User: The target is a type II toxin-antitoxin system PemK/MazF family toxin from Leuconostoc.

Target sequence: MRDEQVPEMKIYTVDIPYEDIPGSKYRPALVIGMRNGYINVLKITKEHDEKSKAIQDIYYKIEEWQEAGLKVQSYVDCHRTYNVSQDYILRNQPKGELTSKDKTKLFAFVHKLLKAGKIK

Starting nanobody, numbered sequentially along the chain: EVQLVESGGGLVQAGGSLRLSCAASGSGFRFAPVGWYRQAPGKQRVVVASIFSDGSTEYSNSVKGRFTISRDNAKNTVYLQMNSLKPEDTAVYYCWLGRLLQPAYWGQGTQVTVSS

In silico complex, binder last:
Amino acid sequence: MRDEQVPEMKIYTVDIPYEDIPGSKYRPALVIGMRNGYINVLKITKEHDEKSKAIQDIYYKIEEWQEAGLKVQSYVDCHRTYNVSQDYILRNQPKGELTSKDKTKLFAFVHKLLKAGKIK
Amino acid sequence: EVQLVESGGGLVQAGGSLRLSCAASGSGFRFAPVGWYRQAPGKQRVVVASIFSDGSTEYSNSVKGRFTISRDNAKNTVYLQMNSLKPEDTAVYYCWLGRLLQPAYWGQGTQVTVSS
């Protein structure tokens, strides 16, 4: 897959490993780029209220989640990227895409986090 | 890969002006930070100017008041207006486009040479 073919800012349902325990779960994920032959994604989650304040501060609240193809209020987890195979993305269709409003706000949100040293 | 194509470089007398352009192919331009770095011979690449998704700008102290960055989202283009050019501004000027938690895209560069 050439770089211009990468479906940046589209949302796919992707198998994402759990951070703290064995196993994985299919969940929405936002395509942000490609590196070393893998598609890179950010996890999208509905699990916000039970996280620590520090974790809540690095979750971007999606404002137009219905228009993006999501079924419930969802958040972009901005602290960690995950790898997805190119073959998986090529064989599947996106479930949606962030709206222009959310794209603009997400870039600003990530910039603020990087500037404040809250993510790397 | 997204392509960034710089233009507008060249040879100019000290005190003169040049306008650099950088056209981006691909998605995400209007949502991402964009800007300019420069690299003088034998030196490290350093920031010149940046324009962010909220429209805010940042300039290095060496160019503040002389250079102006702007963007045209309809044309996917960022500009650098360079006034009151000095021999110290001689460098290859690189356009860059930021990404979410990924290495930026870089252009091939355009040479600016300011003669005394």

Reply: All structures and binding effects discussed here are computed, and none has been measured.

User: The first step is Q102N/P103A in CDR3. Gln102 rests against the target's Ile32 and Asn40, and Pro103 against its Arg35. Before I order it, is it predicted to hurt binding?

Reply: Yes, predicted binding suffers badly, and no reliable bound structure emerges. A shorter amide and a loop freed of its proline could each be responsible, but their effects can't be separated. The starting design remains the reference.

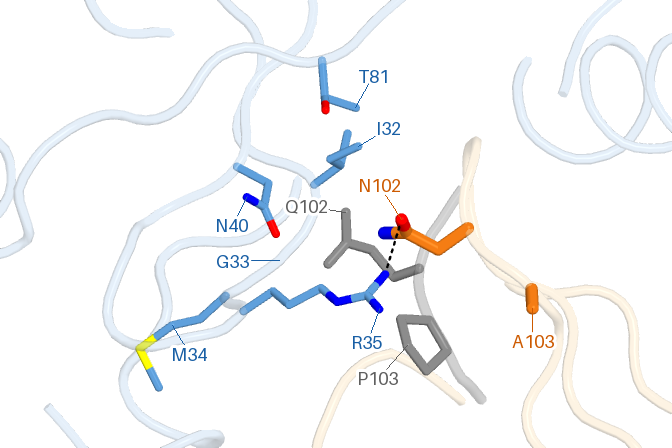
Q102N/P103A near target Ile32, Arg35 and Asn40, with old side chains gray, new ones orange and target residues blue. These views use one predicted model apiece and draw its polar contacts as dashes; the text follows the consensus of the predictions, so the two can differ.

User: CDR3's Arg99 only grazes the target's Glu8, Gly33, Met34 and Phe107. Up, down or flat: what is predicted for R99P?

Reply: Down. Pro99 just brushes target Arg35. The backbone of binder Gly28 gains a hydrogen bond to target Glu8, but binder Gln102 leaves target Ile32. Proline may constrain the loop awkwardly, and it removes a positive charge near Glu8.

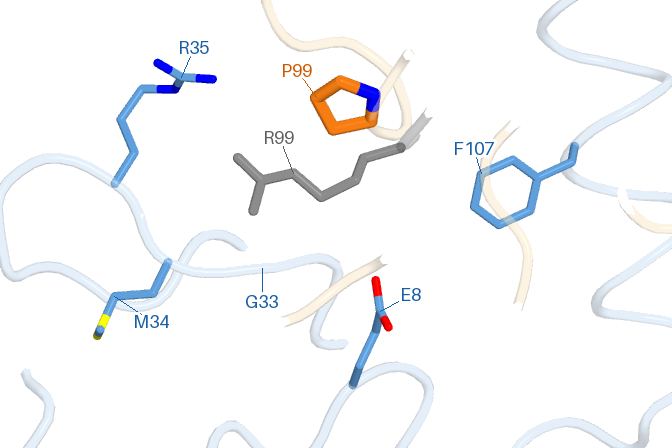
R99P with target Glu8, Gly33, Met34, Arg35 and Phe107.

User: Does Q102R, replacing the glutamine that lies on the target's Ile32 and Asn40, weaken predicted binding?

Reply: Yes, it does. Arg102 trades both partners for target Gly33. The long, charged side chain probably fits this patch of strands less well than a neutral amide.

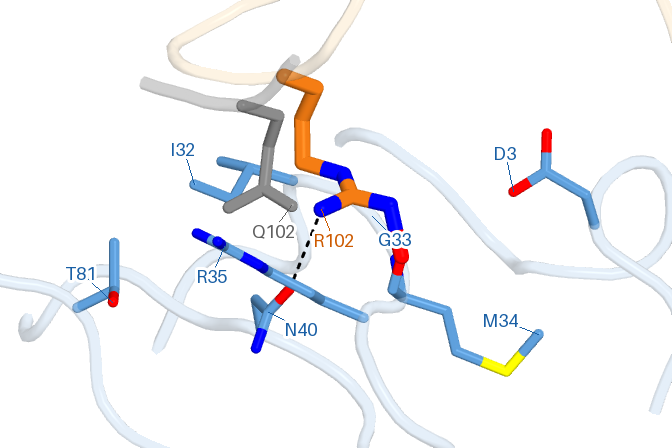
Q102R near target Ile32, Gly33 and Asn40.

User: Evaluate the effect of S53T/L101P on predicted affinity. Ser53 in CDR2 skims target Thr104, while Leu101 in CDR3 sits against the target's Leu42, Val110 and Leu114.

Reply: Predicted affinity decreases sharply, with no dependable placement of the binder. I suspect the proline, which removes a hydrophobic anchor and restricts the backbone, though the threonine may contribute.

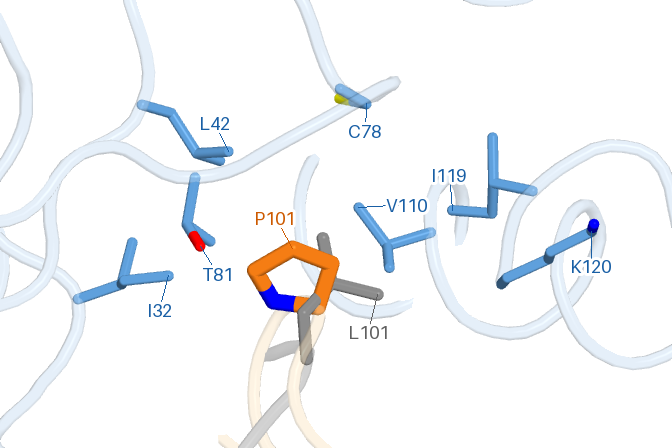
L101P with target Ile32, Leu42, Val110 and nearby residues.

User: Phe31 in CDR1 lies along a target helix, on Ser100, Lys103, Thr104 and Phe107. Would F31Y strengthen the modelled grip?

Reply: Yes, it strengthens predicted binding, and this variant becomes the reference. Tyr31 keeps the target's Lys103, Thr104 and Phe107 and exchanges Ser100 for Met9. The ring is preserved, and a hydroxyl may suit these partly polar surroundings, although no new hydrogen bond appears to explain the gain.

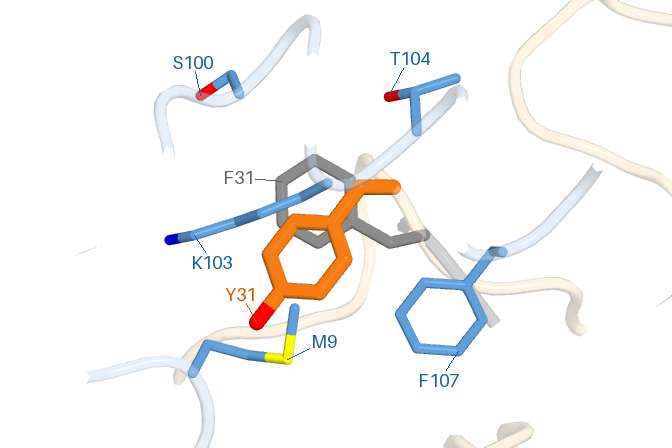
F31Y among target Met9, Ser100, Lys103, Thr104 and Phe107.

User: CDR1's Pro33 touches target Phe107. Before P33Y goes on the order sheet, is it expected to hurt binding?

Reply: Yes, predicted binding suffers heavily. Tyr33 contacts target His111 instead. Binder Tyr31 loses the target's Met9 and Thr104, and binder Glu1 loses target Glu4. The bulky ring likely nudges CDR1 out of place.

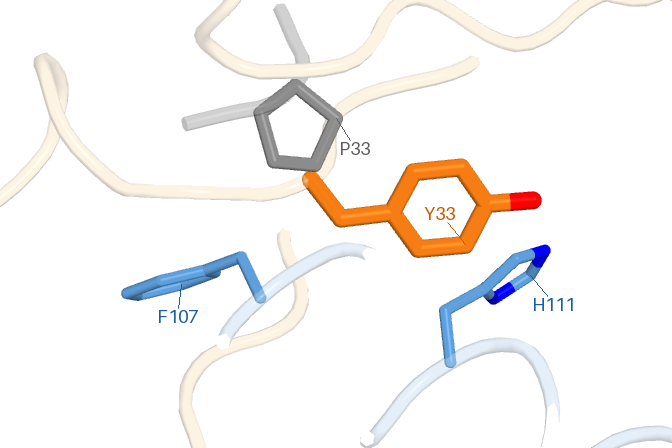
P33Y beside target Phe107 and His111.

User: In the current reference, binder Gln102 touches the target's Ile32 and Gly33. Is the prediction for Q102R up, down or flat in this background?

Reply: Down. Arg102 keeps Gly33, forms a salt bridge with target Glu8 and hydrogen bonds to the backbone of Ile32. However, binder Arg99 loses its own bridge to Glu8, Tyr31 leaves target Thr104, and Glu1 leaves target Glu4. The new bridge seems merely to replace an existing one, and arginine again appears the poorer fit.

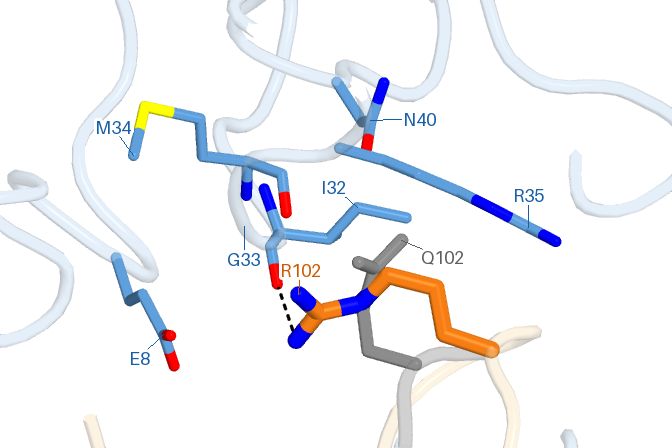
Q102R with target Glu8, Ile32, Gly33 and Asn40.

User: Leu100 in CDR3 nestles among the target's Met9, Ile32, Leu106, Phe107 and Val110. Does L100Y weaken binding in the model?

Reply: Yes, severely, and the model settles on no convincing complex. This hydrophobic pocket probably has room for leucine but not for a longer, rigid ring with a polar tip.

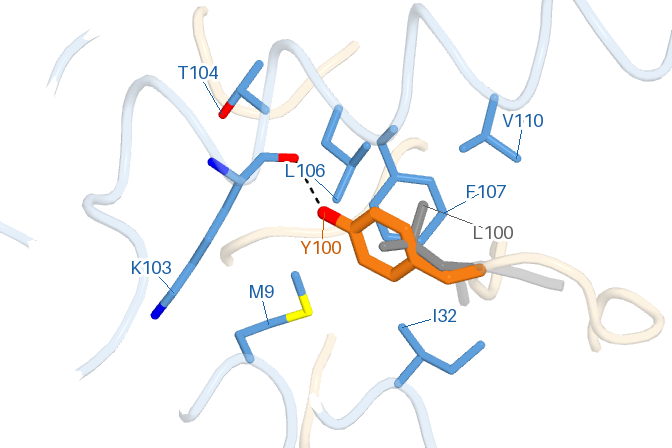
L100Y at target Met9, Ile32, Leu106, Phe107 and Val110.

User: Binder Tyr31 contacts the target's Met9, Lys103, Thr104 and Phe107. Evaluate Y31V for its effect on computed affinity.

Reply: Computed affinity decreases. Val31 holds Lys103 and Phe107 and picks up target Ser100, but loses Met9 and Thr104. New contacts from binder Glu1 to target Asp3 and binder Ser53 to Thr104 don't compensate. Valine likely covers too little of the helix.

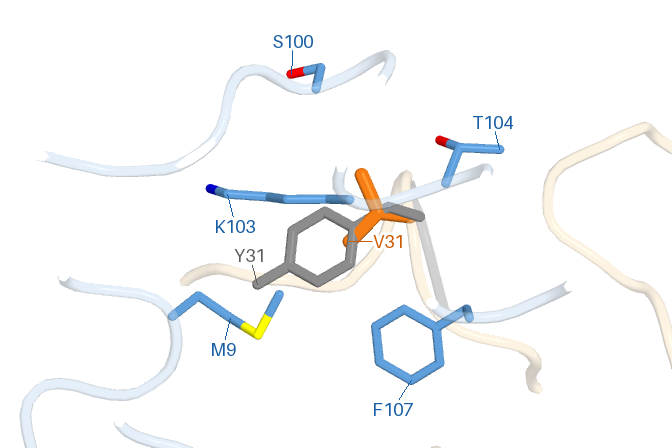
Y31V near target Met9, Ser100, Lys103, Thr104 and Phe107.

User: Would P33M, replacing the proline against target Phe107, strengthen the predicted grip?

Reply: No, it weakens the predicted grip. Met33 shifts to target His111. The binder also loses Tyr31's contact with target Met9, Ala32's with Phe107, and Tyr105's hydrogen bond to target Glu8. As with tyrosine, a large side chain here seems to disturb its neighbors.

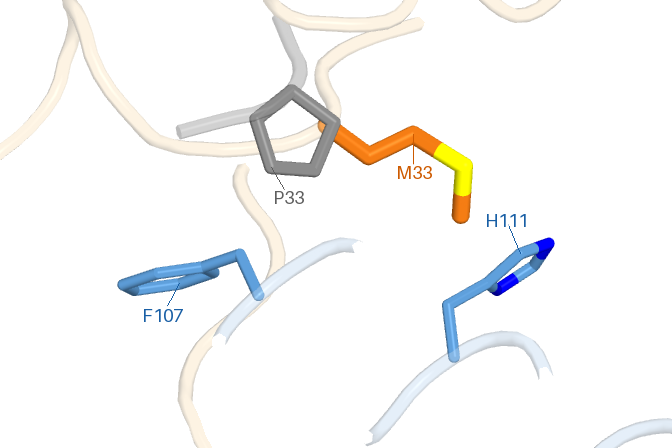
P33M beside target Phe107 and His111.

User: The next step is G28I/P33V in CDR1. Gly28 has no lasting contact with the target, and Pro33 rests on its Phe107. Before I order this pair, is it predicted to hurt binding?

Reply: No, it is predicted to help, and both substitutions enter the reference. Ile28 meets target Glu8, and Val33 meets target His111. Binder Tyr31 now touches and hydrogen bonds to target Ser100, and binder Phe52 gains target Ala108. Lost are Glu1's contact with target Glu4, Tyr31's with Met9, and Arg99's salt bridge to Glu8.

Tyrosine and methionine at position 33 also reach His111, so that contact alone can't explain the gain. Compact valine may fit without crowding, or isoleucine may add useful surface. Neither is tested alone.

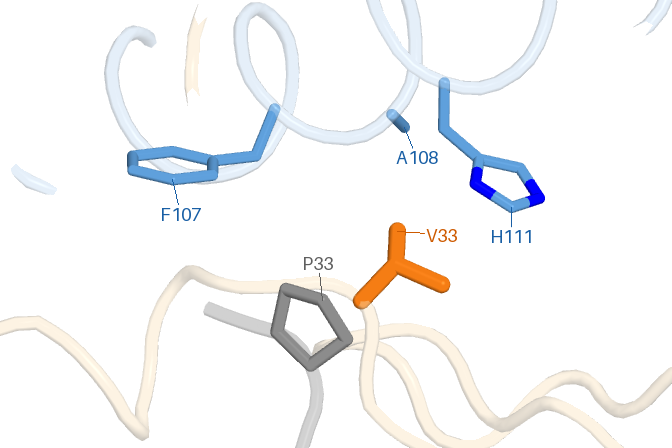
P33V with target Phe107, Ala108 and His111.

User: Binder Tyr31 now hydrogen bonds to target Ser100 and lies on that residue, Lys103, Thr104 and Phe107. Up, down or flat: what is predicted for Y31F?

Reply: Flat, so tyrosine stays. Phe31 keeps the same packing without the hydrogen bond. The ring appears to do most of the work, and tyrosine's earlier advantage may depend on the surrounding sequence.

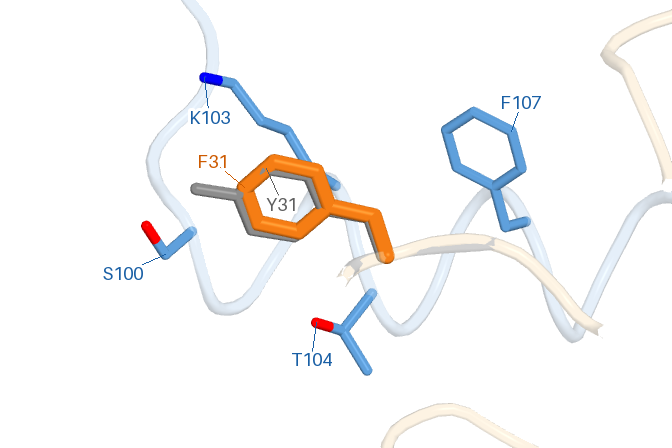
Y31F against target Ser100, Lys103, Thr104 and Phe107.

User: Ser53 in CDR2 now rests on target Thr104. Does S53G weaken predicted binding?

Reply: No, it strengthens predicted binding, and Gly53 joins the reference. Glycine scarcely touches Thr104. Farther away, binder Gln102 gains a hydrogen bond to target Asn40, while binder Ile28 leaves target Glu8. Removing the side chain may let the nanobody settle more comfortably, but the local contacts don't establish why.

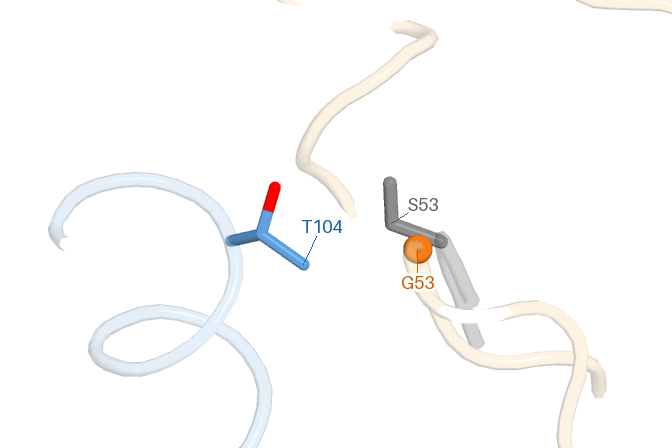
S53G next to target Thr104.

User: Evaluate the predicted affinity effect of Y31K. The binder's tyrosine hydrogen bonds to target Ser100 and presses on Ser100, Lys103 and Phe107.

Reply: Predicted affinity decreases steeply, and no trustworthy binding arrangement is found. Lysine lacks the flat ring and would bring a positive charge close to target Lys103, both plausible penalties.

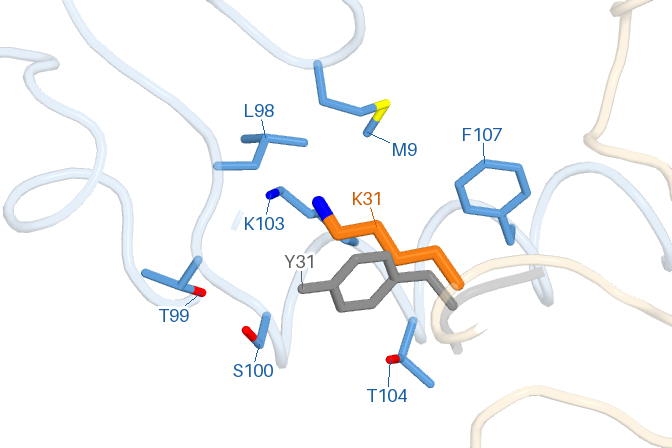
Y31K laid onto the reference pose, near target Ser100, Lys103 and Phe107.

User: Phe52 in CDR2 lies against the target's Ala108, His111 and Lys112. Would F52Y strengthen the modelled grip?

Reply: No, predicted binding stays roughly where it is, and the reference keeps phenylalanine. Tyr52 has the same partners and forms no hydrogen bond, so its hydroxyl seems tolerated but unused.

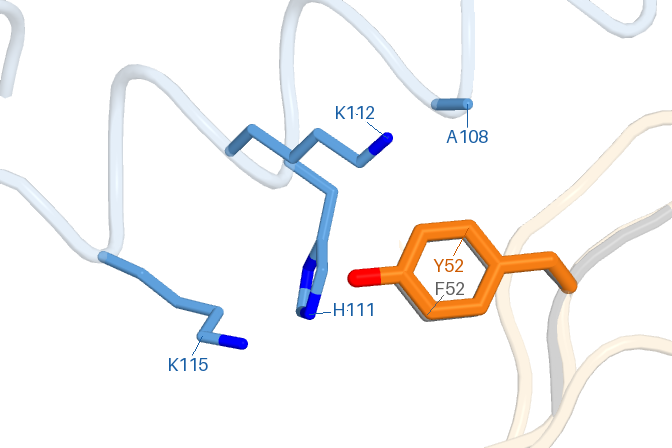
F52Y near target Ala108, His111, Lys112 and Lys115.

User: Y31G removes the binder ring that sits on the target's Ser100, Lys103 and Phe107, along with its hydrogen bond to Ser100. Before I order it, is binding expected to suffer?

Reply: Yes, predicted binding suffers greatly. Gly31 only skims the target's Lys103, Thr104 and Phe107. Binder Ile28, Val33 and Phe52 lose target Phe107, His111 and Ala108, respectively. Binder Arg99 regains its salt bridge to target Glu8 and Leu101 regains the target's Val110 and Leu114, but this falls short. The ring probably helps seat both CDR1 and CDR2 on the helix.

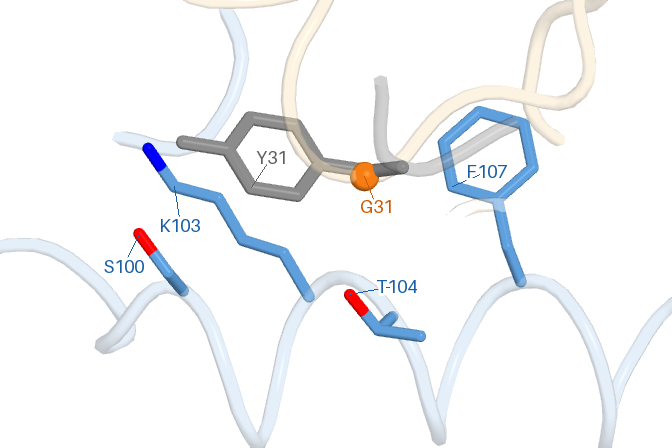
Y31G with target Ser100, Lys103, Thr104 and Phe107.

User: Which design comes out best overall?

Reply: The reference carrying G28I/F31Y/P33V/S53G. It is predicted to bind far better than the start, with a confidently modelled interface.

Final sequence: EVQLVESGGGLVQAGGSLRLSCAASGSIFRYAVVGWYRQAPGKQRVVVASIFGDGSTEYSNSVKGRFTISRDNAKNTVYLQMNSLKPEDTAVYYCWLGRLLQPAYWGQGTQVTVSS

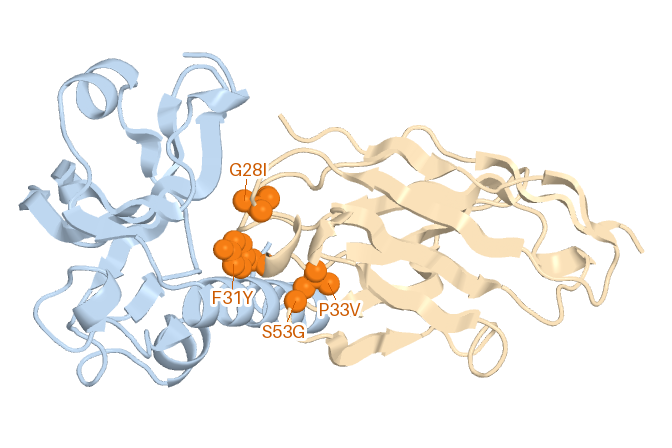
The whole final complex, with the target pale blue, the binder pale orange and side chains that differ from the start as orange spheres.

User: What does this target want from a binder?

Reply: The predictions favor close, largely hydrophobic coverage of the target helix bearing Phe107 and His111. Binder position 31 prefers an aromatic ring against the target's Ser100, Lys103 and Phe107. Binder Ile28 and Ala32 also cover Phe107, while Val33 and Trp96 meet His111. Position 33 seems to need a compact residue, with valine favored as part of a pair with Ile28. In CDR2, position 52 accepts phenylalanine or tyrosine, glycine is favored at 53, and Glu58 forms an untested salt bridge with target Lys115.

In CDR3, the predictions favor keeping the starting residues. Leu100 fills the pocket by the target's Met9, Ile32, Leu106, Phe107 and Val110. Leu101 ends up against its Leu42, Cys78, Arg80, Thr81 and Ile119. Gln102 offers a neutral amide to target Asn40, and Pro103 rests on target Arg35.

The predictions disfavor valine, glycine or lysine at binder position 31, large side chains at 33, proline at 99, tyrosine at 100 and arginine at 102, as well as the pairs Q102N/P103A and S53T/L101P. On this surface, side chains that fit without displacing their neighbors appear to matter more than an added polar bond.